# Nanobody design against a DUF4242 domain-containing protein

Our target was a DUF4242 domain-containing protein from Burkholderiales.

Target sequence: MAQQRFVIEREIPGASQMSAEQLRDASRKSNAVLKSMGTDIQWVQSYVAGDKIYCVYNATSESLIREHAQKSGFPANRITPVAAMLDPTTAFNSK

Starting nanobody, numbered sequentially along the chain: QVQLQESGGGLVQAGGSLRLSCAASGNSSSFNVVGWYRQAPGKEREFVAAITSKGKTYYADSVKGRFTISRDNAKNTVYLQMNSLKPEDTAVYYCASAYGVYWGQGTQVTVSS

Modelled complex:
Amino acid sequence: MAQQRFVIEREIPGASQMSAEQLRDASRKSNAVLKSMGTDIQWVQSYVAGDKIYCVYNATSESLIREHAQKSGFPANRITPVAAMLDPTTAFNSK
Amino acid sequence: QVQLQESGGGLVQAGGSLRLSCAASGNSSSFNVVGWYRQAPGKEREFVAAITSKGKTYYADSVKGRFTISRDNAKNTVYLQMNSLKPEDTAVYYCASAYGVYWGQGTQVTVSS
Repeated sequence: MAQQRFVIEREIPGASQMSAEQLRDASRKSNAVLKSMGTDIQWVQSYVAGDKIYCVYNATSESLIREHAQKSGFPANRITPVAAMLDPTTAFNSK
Repeated sequence: QVQLQESGGGLVQAGGSLRLSCAASGNSSSFNVVGWYRQAPGKEREFVAAITSKGKTYYADSVKGRFTISRDNAKNTVYLQMNSLKPEDTAVYYCASAYGVYWGQGTQVTVSS
């Protein structure tokens, strides 16, 4: 099945004041949950900004994103499929 | 490792008050941000309040002006003073560190009308 990319917004008051230890522990928990869920979901990257964590995942369905959130105990306040990815080289696409 | 223990829940009449405590063991940097969450039967767990190591506080709109979060860094303890309680405040209240990596076992708060 084809994987899609998703942006997950997690509302976490005080997110930008979490210590390196708190962020490490959250990452370890996320990785442990993902290991139990198999290859249909992958964590790509996350950005801690303001009072949110913006997470980027690949998954075959949105329901896997919600299952990961439930198992981790992390909020998943908004889950949005990615329509396109842009970078500076996009300006030079001939298609 | 961080261990969290809540206490102070109970049964109270509407308009009453309770004070919840969250005692923590572990590295003090694990408590830079500590929060209270609650879950009512059949509903998703929701944010109530959080406090940073510098004392900045955050509240859900539904509890602003009624609940006060505070901390005692010497005791590694965070408190939630709940005043003017309403039946809709009935829930299991959880203390959390690292926004849900470490959870307490929960303490029941029941507000009768």

Every structure here, and every gain, loss or tie in binding, came from computation rather than measurement.

## Ser29Asp

We began in the binder's CDR1 with Ser29Asp, which left predicted affinity essentially unchanged. Serine had hydrogen-bonded to the target's Glu21 and made a backbone hydrogen bond with its Ser19. Aspartate kept only the backbone bond, so the link to Glu21 seemed dispensable. We kept the starting design as the parent sequence, the one to beat.

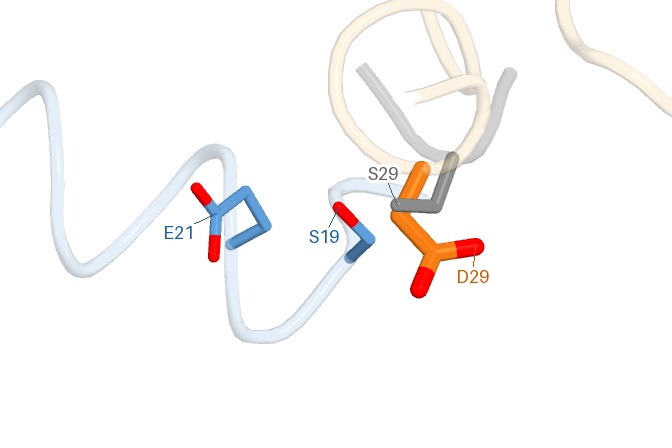
Ser29Asp beside the target's Ser19 and Glu21, with the old side chain in gray, the new one in orange and target residues in blue. Only one of the repeated predictions is pictured each time, with dashes for its possible hydrogen bonds; a bond that most other predictions lack is treated as absent in the text.

## Val33Phe

Val33Phe, also in CDR1, was predicted to impair binding severely. Valine had nestled against the target's Gly14, Gln17 and Met18, with a backbone hydrogen bond to Gln22. The variant could not be placed reliably on the target, perhaps because that space was too tight for a ring. Valine stayed.

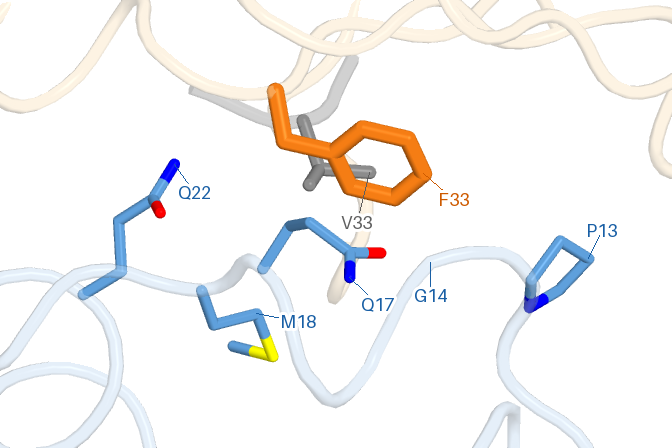
Val33Phe with the target's Pro13, Gly14, Gln17, Met18 and Gln22.

## Ser30Tyr

With Ser30Tyr in the same loop, the nanobody was predicted to bind more tightly. Serine had hydrogen-bonded to the target's Glu21. Tyrosine lay against Glu21 and Asp25, hydrogen-bonded to Arg24 and Asp25, and preserved the backbone bond to Gln22.

Elsewhere, the binder's Asn27 and Ser29 let go of Glu21, and its Tyr99 traded the target's Met18 for Pro13. The ring's broader coverage of the target helix probably outweighed the losses, and this became the parent sequence.

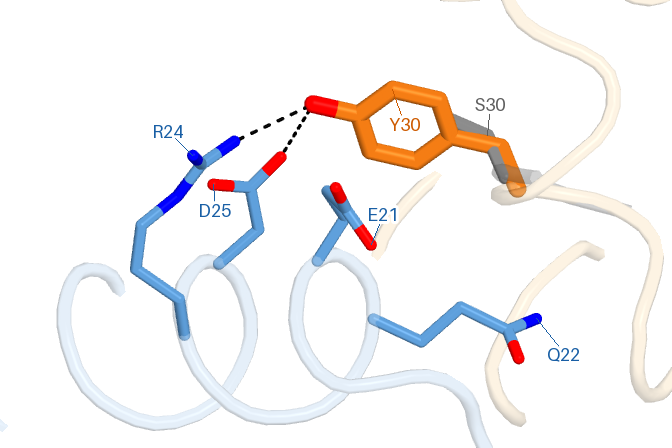
Ser30Tyr with the target's Glu21, Gln22, Arg24 and Asp25.

## Phe31Tyr

Next door, Phe31Tyr was computed to be neutral. Either ring only grazed the target's Gln22, so the added hydroxyl apparently had little to offer. The binder's Tyr99 lost its contacts with the target's Pro13 at no evident cost. We retained phenylalanine.

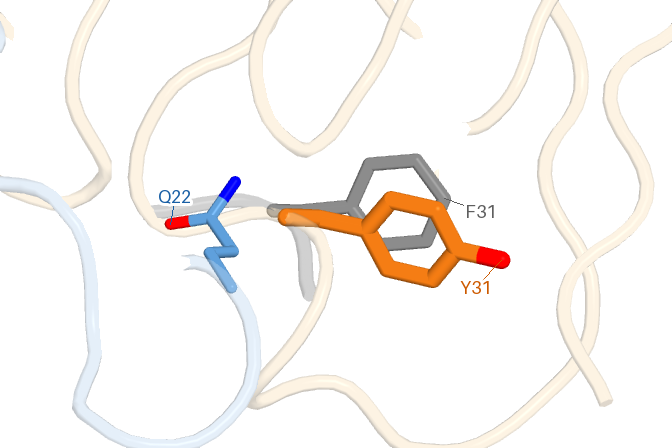
Phe31Tyr near the target's Gln22.

## Tyr58Gln

In CDR2, Tyr58Gln was expected to reduce affinity sharply. Tyrosine had covered the target's loop residues Pro13, Gly14 and Asp51 and hydrogen-bonded to Asp51. With glutamine, no trustworthy binding arrangement emerged. Glutamine can form hydrogen bonds too, which suggested that the broad, flat ring was what mattered. The change was dropped.

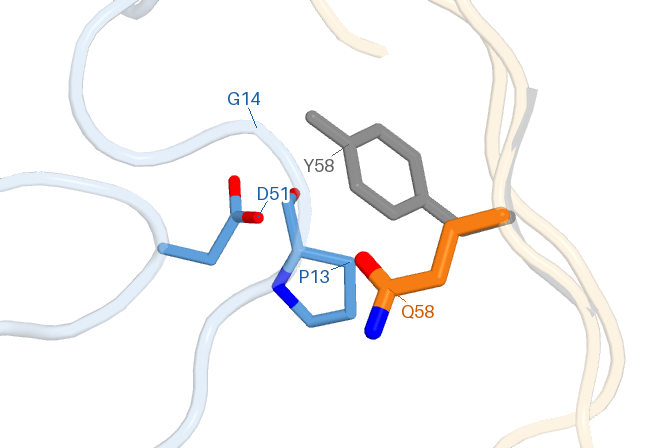
Tyr58Gln, with the variant laid onto the earlier design's pose, beside the target's Pro13, Gly14 and Asp51.

## Val33Ile

Back in CDR1, the Val33Ile variant was predicted to bind more weakly. Of valine's target partners, Gly14, Gln17, Met18 and Gln22, isoleucine held only Gly14. The binder's Asn32 also came away from the target's Ser19, and its Tyr58 from Asp51. As with phenylalanine, extra bulk seemed to spoil a close fit, even when it was a single carbon. We stayed with valine.

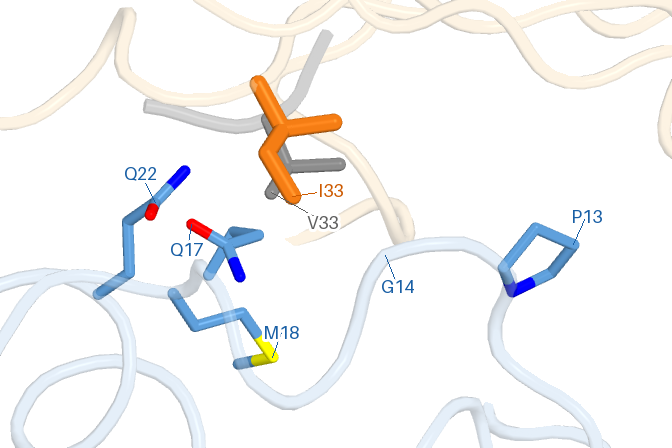
Val33Ile with the target's Pro13, Gly14, Gln17, Met18 and Gln22.

## Val101Ser

Moving to CDR3, predicted affinity increased with Val101Ser. Valine had rested against the target's Asp25, Ala26 and Phe74. Serine instead engaged Asp25 through backbone and side-chain hydrogen bonds, and a small hydroxyl plausibly suited that carboxylate better than a hydrocarbon did.

The binder's Ser29 regained its bond to the target's Glu21, and its Tyr99 reached Pro75. Meanwhile, its Ala98 left Gln22 and its Tyr30 lost the hydrogen bonds to Arg24 and Asp25. We carried the change forward.

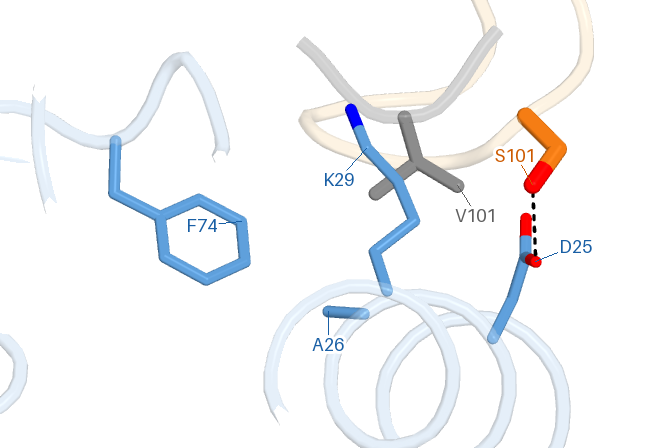
Val101Ser with the target's Asp25, Ala26, Lys29 and Phe74.

## Phe31Tyr with Ser101 present

On this parent sequence, Phe31Tyr was computed to be strongly unfavorable. Phenylalanine had brushed the target's Gln22, while tyrosine made no lasting contact. So faint a touch did not explain so large a drop. Notice, though, that this same change had been neutral before Ser101 arrived, so its predicted effect appeared to depend on the background. Phenylalanine remained.

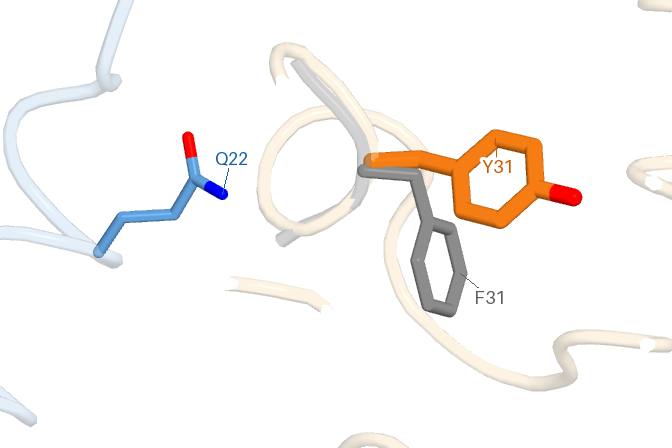
Phe31Tyr and the target's Gln22.

## Gly100Asp

Gly100Asp in CDR3 brought a steep decrease in predicted affinity. Glycine had made a backbone hydrogen bond with the target's Lys29. You might expect aspartate to pair with that lysine, but the variant yielded no dependable complex. The loop may have needed glycine's small size or its unusual backbone freedom, and we left it in place.

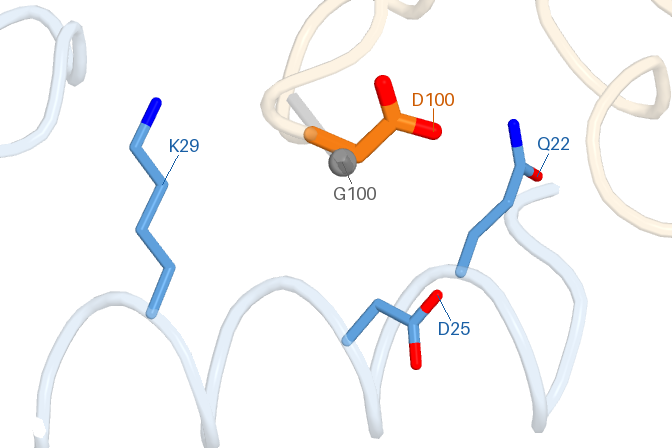
Gly100Asp with the target's Gln22, Asp25 and Lys29.

## Tyr99Met

One position earlier, Tyr99Met was expected to enhance affinity. In the parent sequence, tyrosine had touched the target's Ile12, Phe74 and Pro75. Methionine kept Ile12 and Phe74, gave up Pro75, and reached Met18, Ala26 and Ile53. These residues formed a hydrophobic pocket, and a flexible, nonpolar chain probably followed its shape better than a rigid ring with a hydroxyl. Methionine joined the parent sequence.

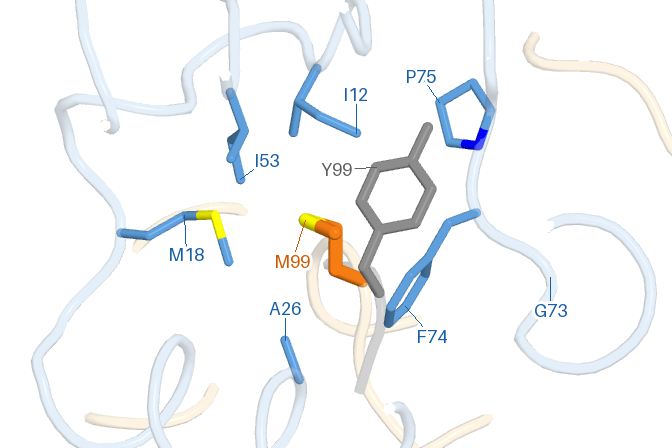
Tyr99Met among the target's Ile12, Met18, Ala26, Ile53, Gly73, Phe74 and Pro75.

## Ala98Pro

The neighboring change, Ala98Pro, was predicted to improve binding. Alanine had contacted only the target's Met18, whereas proline met both Met18 and Ile12, and the binder's Met99 gave up its own contact with Met18. Proline likely added nonpolar surface at the pocket's edge, and its ring may also have steadied CDR3. We adopted it.

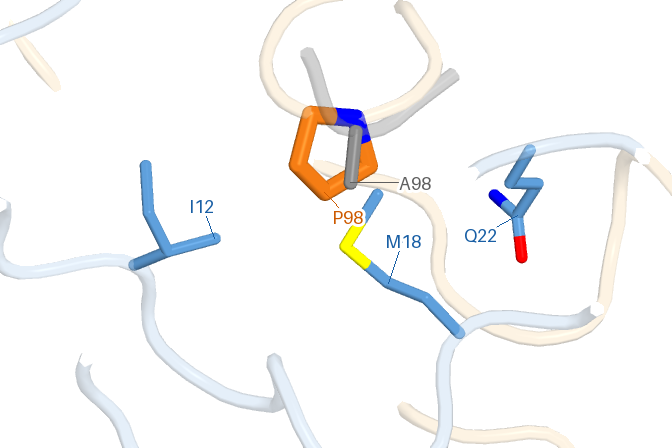
Ala98Pro with the target's Ile12, Met18 and Gln22.

## Tyr102Arg

At the end of CDR3, Tyr102Arg made no appreciable difference to predicted affinity. Tyrosine had leaned on the target's Asp25. Arginine lost that contact and sat near the target's Arg28, another positive charge. Neither effect seemed costly, perhaps because the position was peripheral. We kept tyrosine.

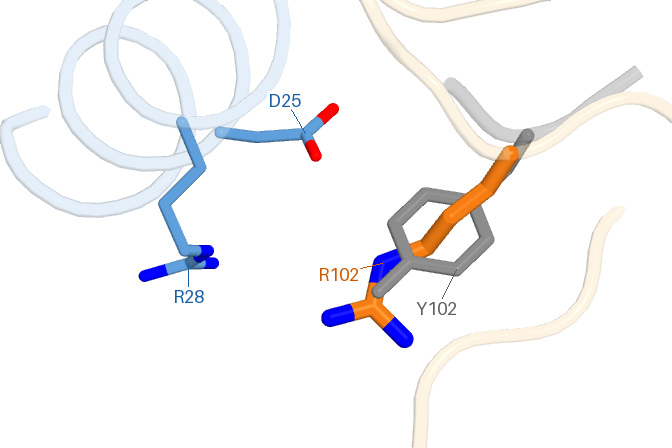
Tyr102Arg near the target's Asp25 and Arg28.

## Ser101Trp

Ser101Trp was computed to be unfavorable. Serine's hydrogen bonds to the target's Asp25 disappeared, and tryptophan lay against Lys29 instead. As with the original valine, nonpolar contact appeared to be a poor substitute for bonding to Asp25, so serine stayed.

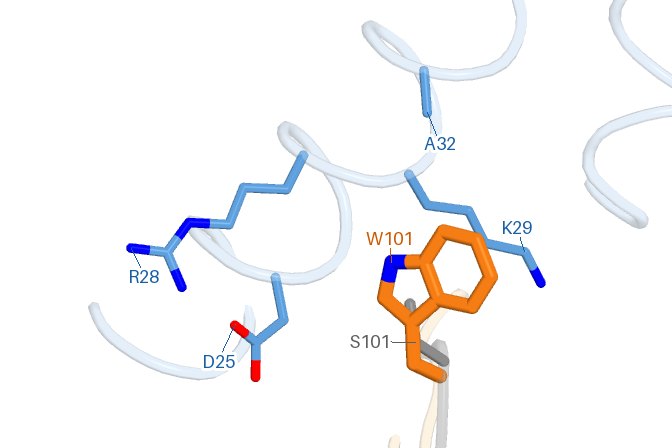
Ser101Trp with the target's Asp25, Arg28, Lys29 and Ala32.

## Met99Trp

The Met99Trp variant was predicted to bind far more weakly. Tryptophan kept methionine's target partners, Ile12, Ala26, Ile53 and Phe74, and added Arg10 and Cys55. Here, touching more residues evidently did not mean fitting better. Taken with the tyrosine result, this suggested a pocket that accommodated a slender chain more comfortably than a bulky ring. We held on to methionine.

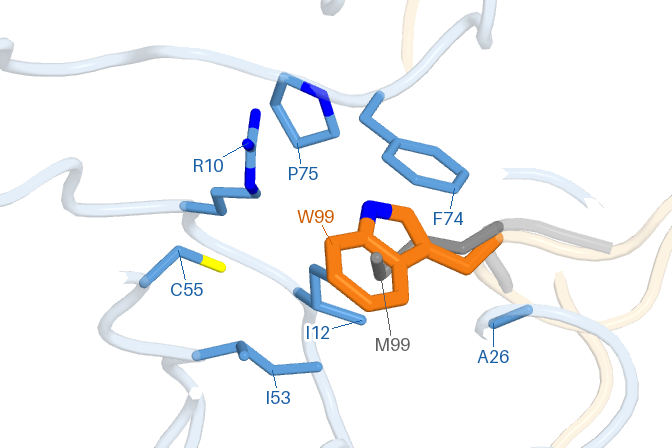
Met99Trp among the target's Arg10, Ile12, Ala26, Ile53, Cys55, Phe74 and Pro75.

## Pro98Ser

With Pro98Ser, predicted affinity decreased greatly. Serine retained proline's contact with the target's Met18 but lost Ile12. The effects spread along CDR3, where Ser97 lost its hydrogen bond to the target's Gln22 and Ser101 its bonds to Asp25.

The binder's Met99 regained Met18 and its Tyr102 bonded to Asp25, apparently without compensating. This fitted the idea that proline both supplied nonpolar contact and organized the loop, and we kept it.

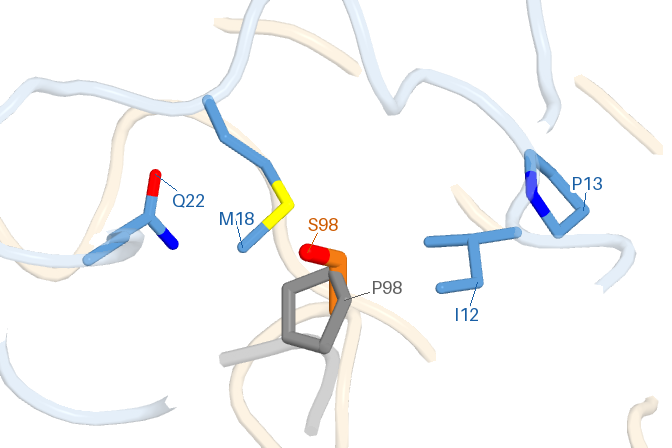
Pro98Ser with the target's Ile12, Pro13, Met18 and Gln22.

## Asn32Tyr

In CDR1, Asn32Tyr was expected to leave affinity about where it was. Asparagine and tyrosine both rested against the target's Ser19, and the larger ring found no new partner. The position seemed tolerant, and asparagine stayed.

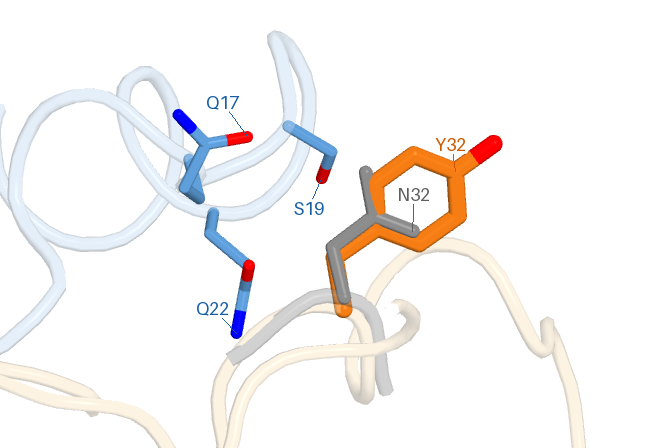
Asn32Tyr with the target's Gln17, Ser19 and Gln22.

## Ser101Asp

Ser101Asp was predicted to impair binding. Aspartate kept the backbone hydrogen bond to the target's Asp25 but lost the one made by serine's side chain. It lay against the target's Lys29 and formed a salt bridge with it, while the binder's Asn32 gained a bond to the backbone of Gln17.

Why was that not enough? Probably because a hydrogen-bond donor beside Asp25 had been replaced by a like charge. We retained serine.

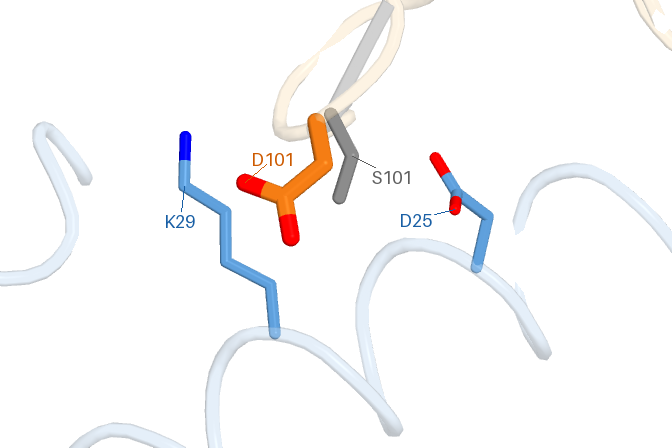
Ser101Asp with the target's Asp25 and Lys29.

## Thr52Val

In CDR2, the Thr52Val variant was predicted to bind about as tightly as the parent sequence. Both of these similarly shaped side chains touched the target's Gln17, suggesting that the hydroxyl contributed little. The binder's Asn32 exchanged contact with the target's Ser19 for a hydrogen bond to the backbone of Gln17. We left threonine in place.

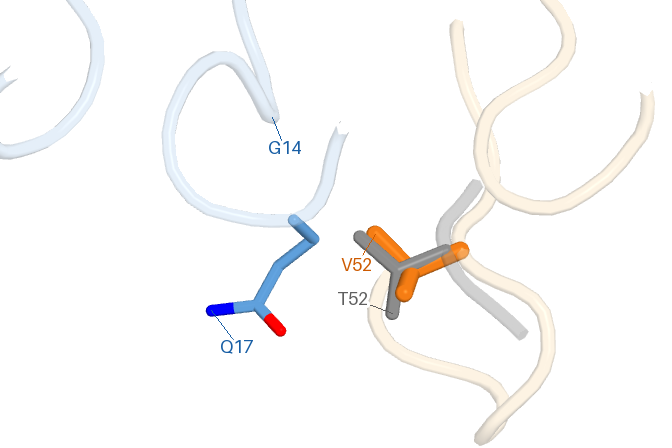
Thr52Val with the target's Gly14 and Gln17.

## The final design

The best design combined Ser30Tyr, Ala98Pro, Tyr99Met and Val101Ser. It was predicted to bind much more tightly than the starting nanobody, with a confidently modelled interface.

Final sequence: QVQLQESGGGLVQAGGSLRLSCAASGNSSYFNVVGWYRQAPGKEREFVAAITSKGKTYYADSVKGRFTISRDNAKNTVYLQMNSLKPEDTAVYYCASPMGSYWGQGTQVTVSS

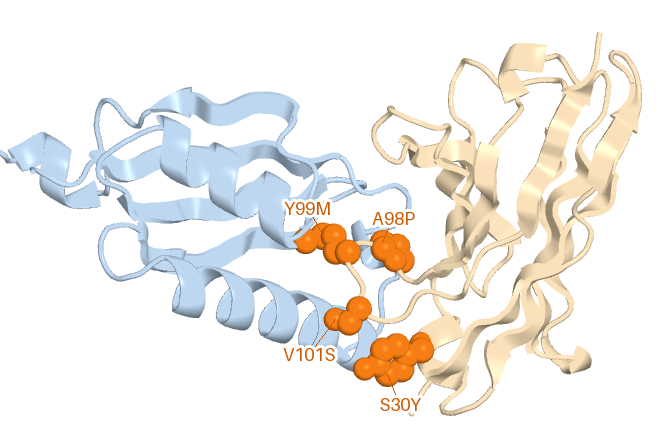
The whole final complex, with the target in pale blue, the binder in pale orange and side chains that differ from the start as orange spheres.

## What this target wants from a binder

So what did the predictions favor? At the target's hydrophobic pocket, formed by Ile12, Ala26, Ile53 and Phe74, they favored flexible methionine at binder position 99. Beside it, they favored proline at 98, against the target's Ile12 and Met18, and glycine at 100, bonded through its backbone to Lys29.

Along the target helix, they favored a small, neutral hydrogen-bond donor at binder position 101, serine facing Asp25, and tyrosine at 30, lying across Glu21, Gln22 and Asp25. Around the target's Gly14, they favored compact valine at binder position 33 and tyrosine at 58, which also covered Pro13 and bonded to Asp51. Binder positions 29, 32, 52 and 102 each tolerated the one change tried, without predicted gain.

The predictions argued against anything larger than valine at binder position 33, glutamine at 58, serine at 98, tryptophan at 99 or 101, and aspartate at 100 or 101. Tyrosine at 31 was also disfavored once Ser101 was present. Overall, they rewarded side chains that matched the local shape and polarity, and extra bulk or a new salt bridge was no guarantee of tighter predicted binding.